The target is a cytidyltransferase-like domain-containing protein from Candidatus Nealsonbacteria, and the sequence used here may represent a single domain of it.

Target sequence: MASIKYLADNRHKMKRLVLAGGIFDVIHIGHINYFKKAKSLGDTLAVHITEGKSFFNAKKRAAAISAIKFVDFVFIAPGDFCDKNILKKLKPDILMLNDGPDKFDCKGTVVFRKYF

Its binding site combines a helical face, an exposed strand edge and the surrounding loops. The binder is a nanobody (VHH) of 126 residues.

Starting binder sequence: QVQLQESGGGLVAAGGSLRLSCAASGNTSSIAVMGWYRQAPGKERELVASIFSSGSTRYADSVKGRFTISRDNAKNTVYLAMASLKPEDTAVYYCAALDGFWRGGILYMSPGSEYWGQGTQVTVSS

Residues are numbered sequentially along each chain, without an antibody numbering scheme. All structures and binding outcomes described here are computed, not measured.

In the starting model, binder residues L107 and M109 of CDR3 pair through their backbones with the target strand, at D93, L95 and L97. CDR2 lies against target R16, L41 and D43, while binder E44 and E114 form salt bridges with K36 and K37 of the target helix. Each variant is built on the running best and compared with it.

## Variant 1: P111F

Binder P111, in CDR3, rests against target Y34, M96 and D99, and its backbone hydrogen-bonds to K37. With P111F, the predicted association seems to improve, and the change is carried forward. F111 packs against target N33, Y34 and K37 and forms a backbone hydrogen bond with L97, although binder R58 and R103 each lose a hydrogen bond. Phenylalanine supplies both a broad ring and the backbone NH that proline lacks, so it probably covers the helix while extending the strand pairing.

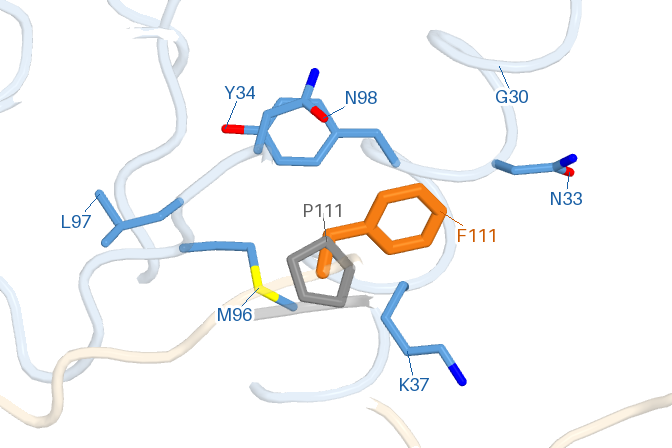
P111F, with the old side chain in gray, the new one in orange, and target residues including N33, Y34, K37 and L97 in blue. Each close-up shows one of several predicted models, with close polar atoms joined by dashes; the text counts only contacts that most of the models share.

## Variant 2: S113D

S113D replaces a CDR3 serine that hydrogen-bonds to target D99. Our calculations indicate that it is roughly neutral toward complex formation, and it is not kept. D113 gives up that bond and only grazes target K114, suggesting that the serine's bond contributes little.

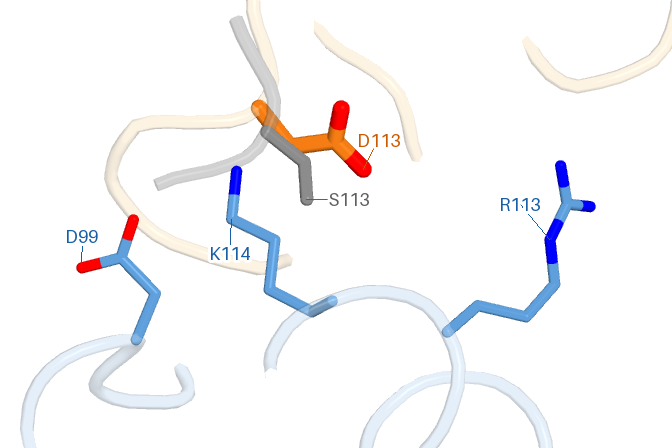
S113D beside target D99, R113 and K114.

## Variant 3: S54D/W102V

Neither binder S54 in CDR2 nor W102 in CDR3 has a stable contact with the target. If S54D/W102V is applied, binding is predicted to go up, and both changes join the running best. D54 remains unengaged, but V102 pairs its backbone with target V111 and lies against R113. Binder A24, S30 and I31 also gain contacts with target F116, F112 and Y115, respectively. Valine's preference for extended backbones could favor the new pairing, but the two changes are not tested separately.

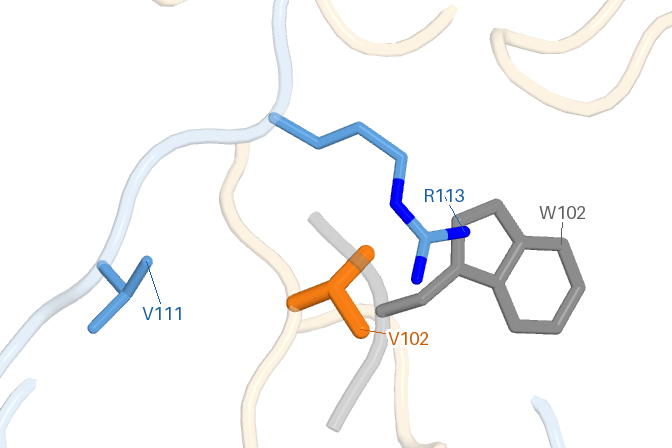
W102V beside target V111 and R113.

## Variant 4: L98P

Binder L98, at the base of CDR3, only brushes target L41. Of the two, the running best and the L98P variant, the better predicted binder is the running best, by a wide margin. P98 makes no lasting contact and the pose shifts. Binder D54 gains a salt bridge with target R16, but the new contacts of A24, S30 and I31 vanish. Proline probably distorts the backbone from which CDR3 emerges.

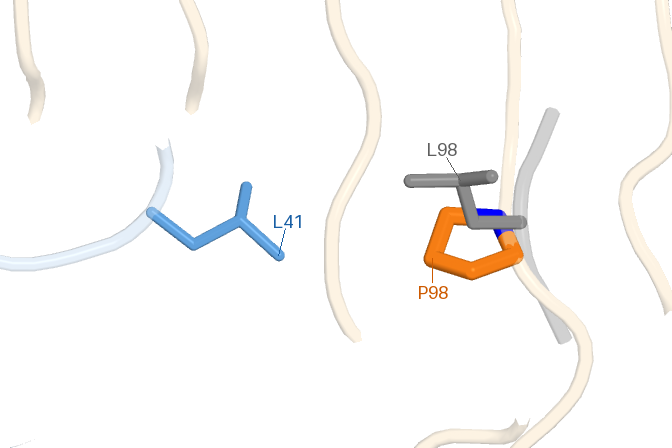
L98P near target L41.

## Variant 5: V33W

Binder V33, in CDR1, makes only marginal contact with target Y115. The V33W variant shows improved predicted binding and becomes the running best. W33 packs against K37 and L41 of the target helix. Binder L98 now reaches target K37, F111 reaches M96 and S110 hydrogen-bonds to D99, while several contacts with target Y115 and F116 are lost. The large indole seems able to span the leucine and the aliphatic stem of the lysine, neither of which valine reaches.

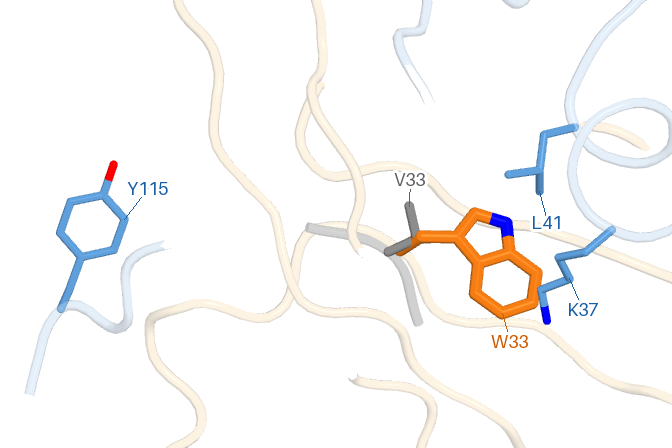
V33W with target K37, L41 and Y115.

## Variant 6: M109A

Binder M109, in CDR3, lays its side chain on target L41 and I94 and pairs its backbone with L95 and L97. With M109A, the modelled association seems to deteriorate, so methionine stays. A109 preserves the backbone bonds and touches target M96, but no longer reaches L41 or I94. Strand pairing apparently needs the support of a side chain that fills the nonpolar space between helix and strand.

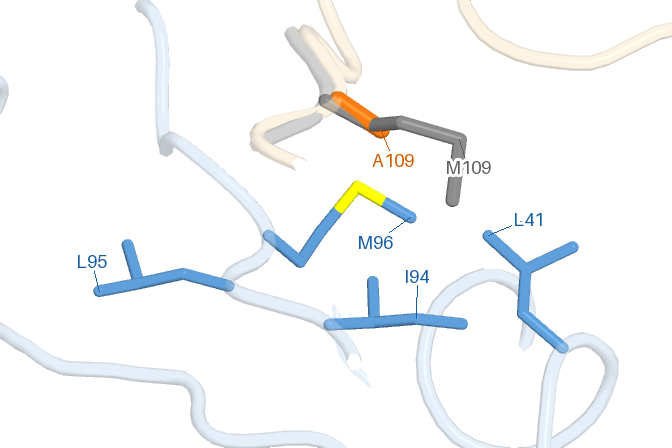
M109A among target L41, I94, L95 and M96.

## Variant 7: L98V

In the running best, binder L98 now sits against target K37 and M96. Our calculations indicate that L98V disfavors complex formation, and it is discarded. V98 has no persistent contact. Binder W33 loses target K37, L47 loses S40 and G112 loses its bond to D99, although S113 gains one. The shorter side chain likely loosens the cluster around the target helix.

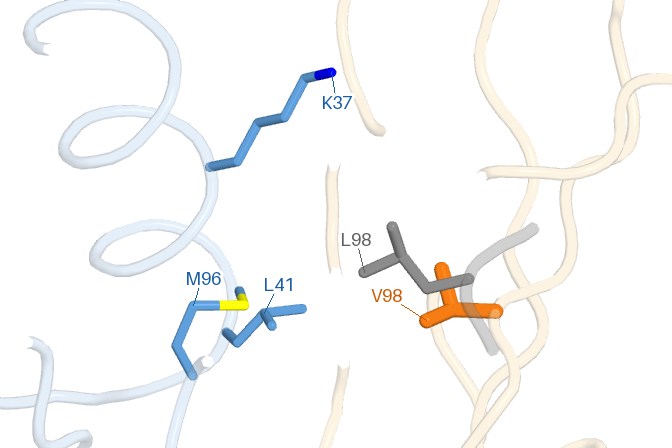
L98V near target K37, L41 and M96.

## Variant 8: I106K

Binder I106, in CDR3, occupies a nonpolar patch formed by target L87, P92 and I94. If I106K is applied, binding is expected to go down sharply, and isoleucine is retained. K106 touches target P92 and L95 instead, and binder M109 loses L41. A flexible, charged side chain probably suits this patch poorly, since it offers the charge no partner.

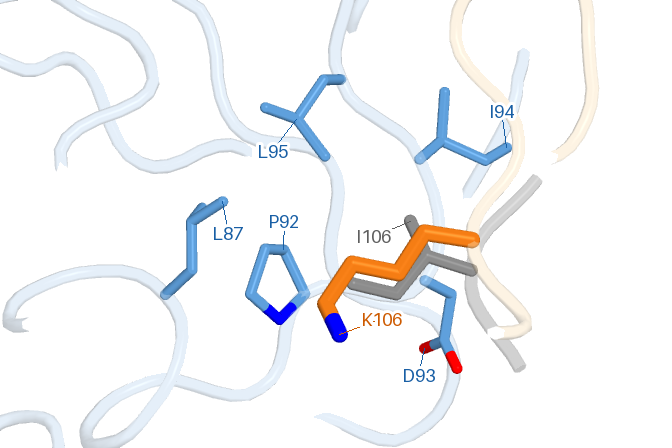
I106K beside target L87, P92, I94 and L95.

## Variant 9: G26S/S29F

In binder CDR1, G26 has no regular target contact and S29 just skims target Y115. Of the running best and the G26S/S29F variant, the running best is predicted to bind better, and it stands. Neither new residue engages the target. In CDR3, S110 and G112 lose their hydrogen bonds to target D99, while S113 gains contact with target P101. The local contacts do not explain this distant effect, and neither change can be singled out.

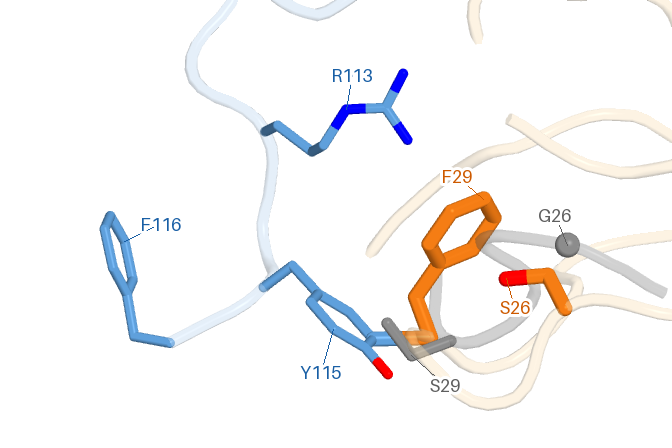
G26S/S29F with target R113, Y115 and F116.

## Variant 10: I106Y

I106Y places an aromatic ring where the binder's isoleucine meets target L87, P92 and I94. The variant shows reduced binding in the prediction and is set aside. Y106 contacts target L87, P92 and L95 and hydrogen-bonds to the L87 backbone. Despite some gains elsewhere, binder L107 loses both its backbone bond with target D93 and its contact with I94, and M109 loses L41. The ring may be too bulky to fit without disturbing the neighboring strand pairing.

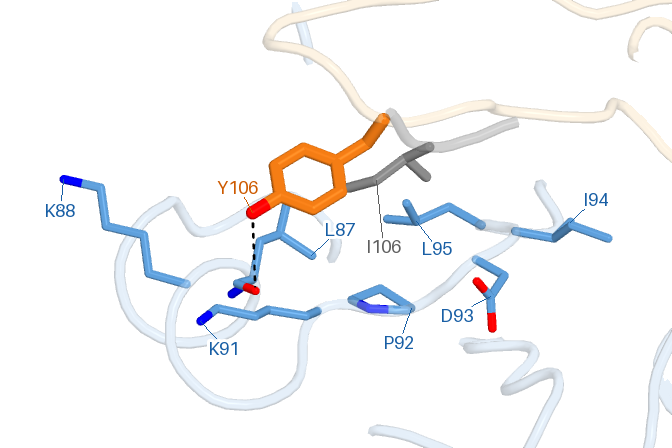
I106Y beside target L87, P92, D93, I94 and L95.

## Variant 11: R58N/Y108F

Binder R58, in CDR2, forms a salt bridge with target D43, hydrogen-bonds to the G42 backbone and packs against L41 and G42, though it lies near the like-charged R16. Binder Y108, in CDR3, rests on target L95. With R58N/Y108F, the computed association seems to deteriorate, and neither change is kept. N58 barely reaches target R16, whereas F108 keeps L95 and adds C106. The pose shifts, and the hydrogen bonds to target D99 are rearranged. Loss of the arginine's interactions is a plausible cause, but Y108F may contribute.

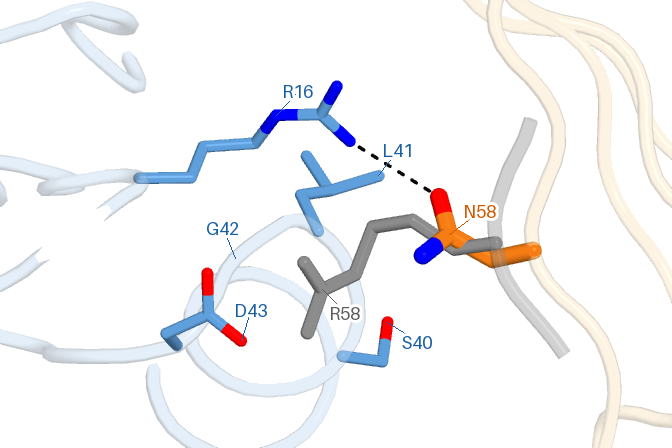
R58N beside target R16, L41, G42 and D43.

## Variant 12: S29T

S29T adds a methyl group to the CDR1 serine that skims target Y115. Our calculations indicate that it is about neutral toward complex formation, leaving the running best unchanged. T29 has no steady contact, consistent with a peripheral position that tolerates a conservative change.

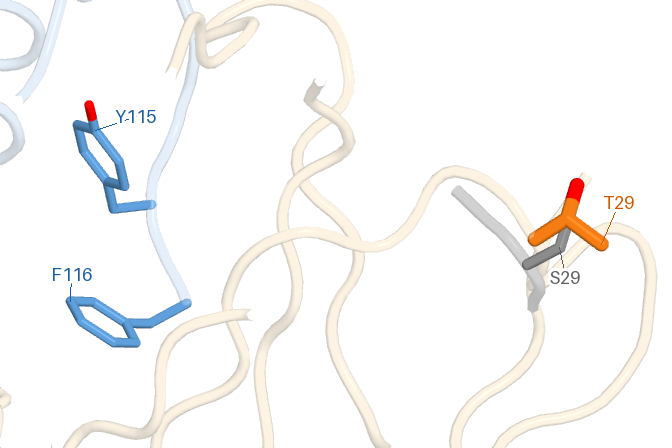
S29T near target Y115 and F116.

## Variant 13: W33I

Binder W33 covers K37 and L41 on the target helix. If W33I is applied, predicted binding goes down steeply, so tryptophan stays. I33 retains only L41, and binder L47, F52 and L98 lose their contacts with target S40, L41 and K37, respectively. Together with the earlier valine, this suggests that hydrophobicity alone is insufficient and that the position needs the breadth of the indole.

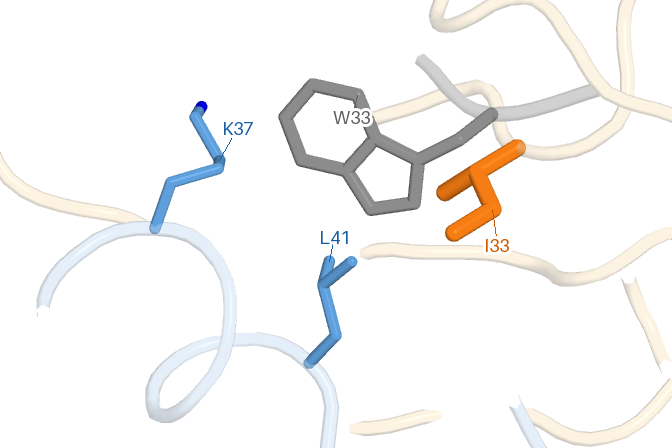
W33I beside target K37 and L41.

## Variant 14: I106V

I106V removes one methyl group's worth of bulk from the binder residue facing target L87, P92 and I94. Between the running best and this variant, neither is clearly the better predicted binder, and isoleucine is kept. V106 contacts only P92, yet no other interface contact is lost. Compared with lysine and tyrosine, a compact aliphatic side chain seems to suffice, perhaps because it leaves the adjacent strand undisturbed.

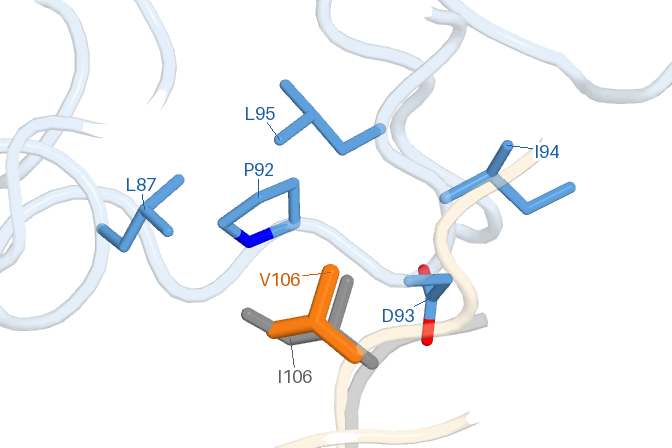
I106V beside target L87, P92 and I94.

## Variant 15: R58L/G100L

Binder R58 engages target L41, G42 and D43, while G100 in CDR3 lightly touches target F112. The R58L/G100L variant shows greatly reduced predicted binding and is dropped. The complex cannot be modelled with confidence, so no new contacts can be assigned. Leucine cannot form the arginine's salt bridge, and replacing glycine may strain CDR3, but either or both could be responsible.

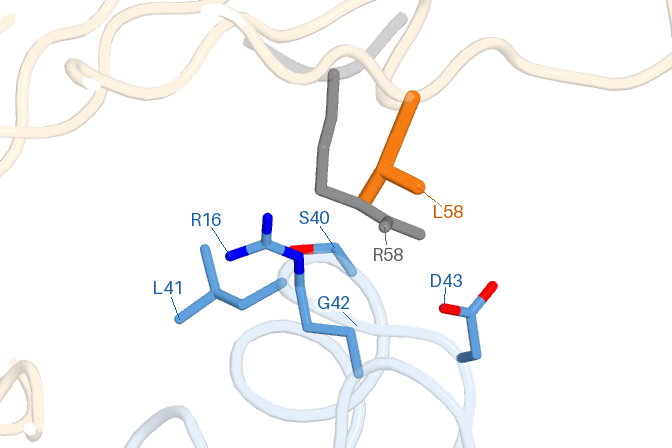
R58L with target R16, L41, G42 and D43.

## Variant 16: R58N/I106V

R58N/I106V alters both the binder's arginine at target G42 and D43 and its isoleucine at target L87, P92 and I94. With this pair, the predicted association seems to deteriorate, and the running best stands. N58 only grazes target R16, and V106 touches I94. Binder L98 gains target L41, while G112 loses its bond to D99. Because I106V alone is about neutral, R58N is the likelier cause, presumably through loss of the salt bridge and hydrogen bond.

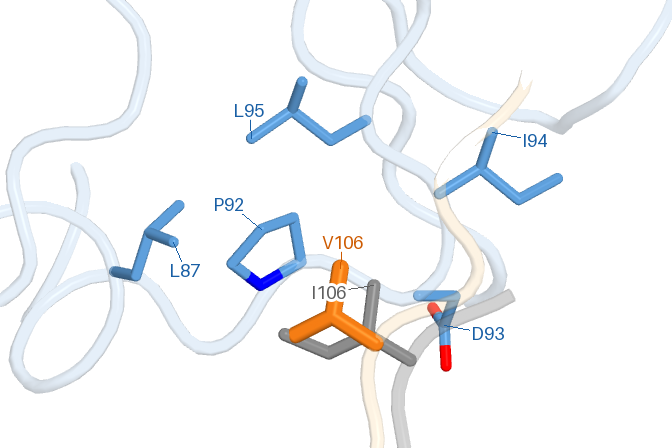
I106V with target L87, P92 and I94.

## Variant 17: S30W/F101W

Binder S30, in CDR1, now has no stable target contact, while F101, in CDR3, lies against target V111 and F112. Our calculations indicate that S30W/F101W is essentially neutral toward complex formation, and it is not adopted. W30 reaches target V111, and W101 moves to L97 and K103. The larger rings appear to exchange one set of contacts for another, although opposing effects cannot be excluded.

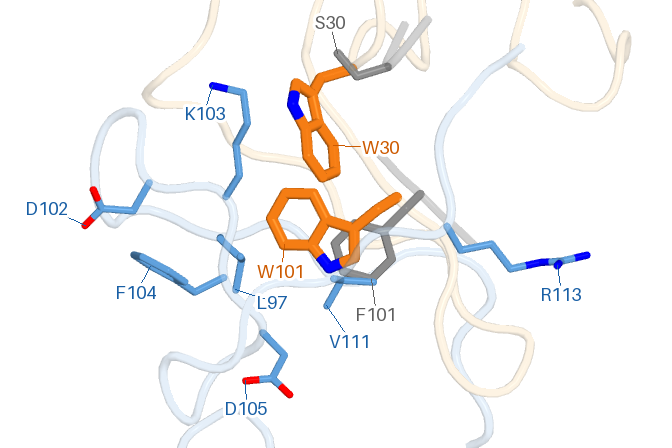
S30W/F101W with target L97, K103 and V111.

## The resulting design

The best design overall is variant 5, which carries V33W/S54D/W102V/P111F. It is predicted to bind far better than the starting nanobody, and its interface is modelled with confidence.

Final binder sequence: QVQLQESGGGLVAAGGSLRLSCAASGNTSSIAWMGWYRQAPGKERELVASIFSDGSTRYADSVKGRFTISRDNAKNTVYLAMASLKPEDTAVYYCAALDGFVRGGILYMSFGSEYWGQGTQVTVSS

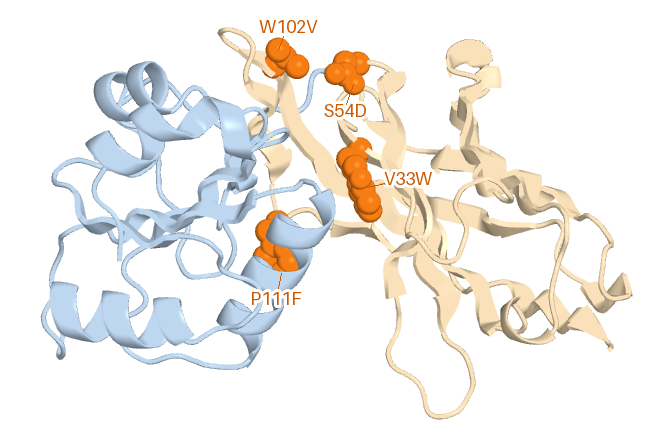
The final complex, with the target in pale blue, the binder in pale orange and the side chains that differ from the start as orange spheres.

## What the target asks of a binder

The predictions favor a CDR3 that pairs with the target strand from D93 to L97, through binder positions 107, 109 and 111, while nonpolar side chains cover the adjacent helix. Binder position 33 is best served by tryptophan over target K37 and L41, and position 111 by phenylalanine against N33, Y34 and K37. Leucine at binder position 98 and methionine at 109 provide the reach to target K37, M96, L41 and I94. Position 106 suits a compact aliphatic residue, either isoleucine or valine.

At the polar rim, the predictions favor keeping binder R58 opposite target G42 and D43, although it is only ever changed in combination. The salt bridges from binder E44 and E114 to target K36 and K37 are present in the final model but untested, and S54D/W102V is supported only as a pair. Binder positions 29 and 113 tolerate the small polar substitutions tried alone.

The predictions disfavor proline at binder position 98, smaller side chains at 33, 98 and 109, and lysine or tyrosine at 106. Added bulk in CDR1 at 29 or 30, tried only in combination, brings no predicted gain. Large side chains appear most useful where they cover the target helix and leave the strand pairing intact.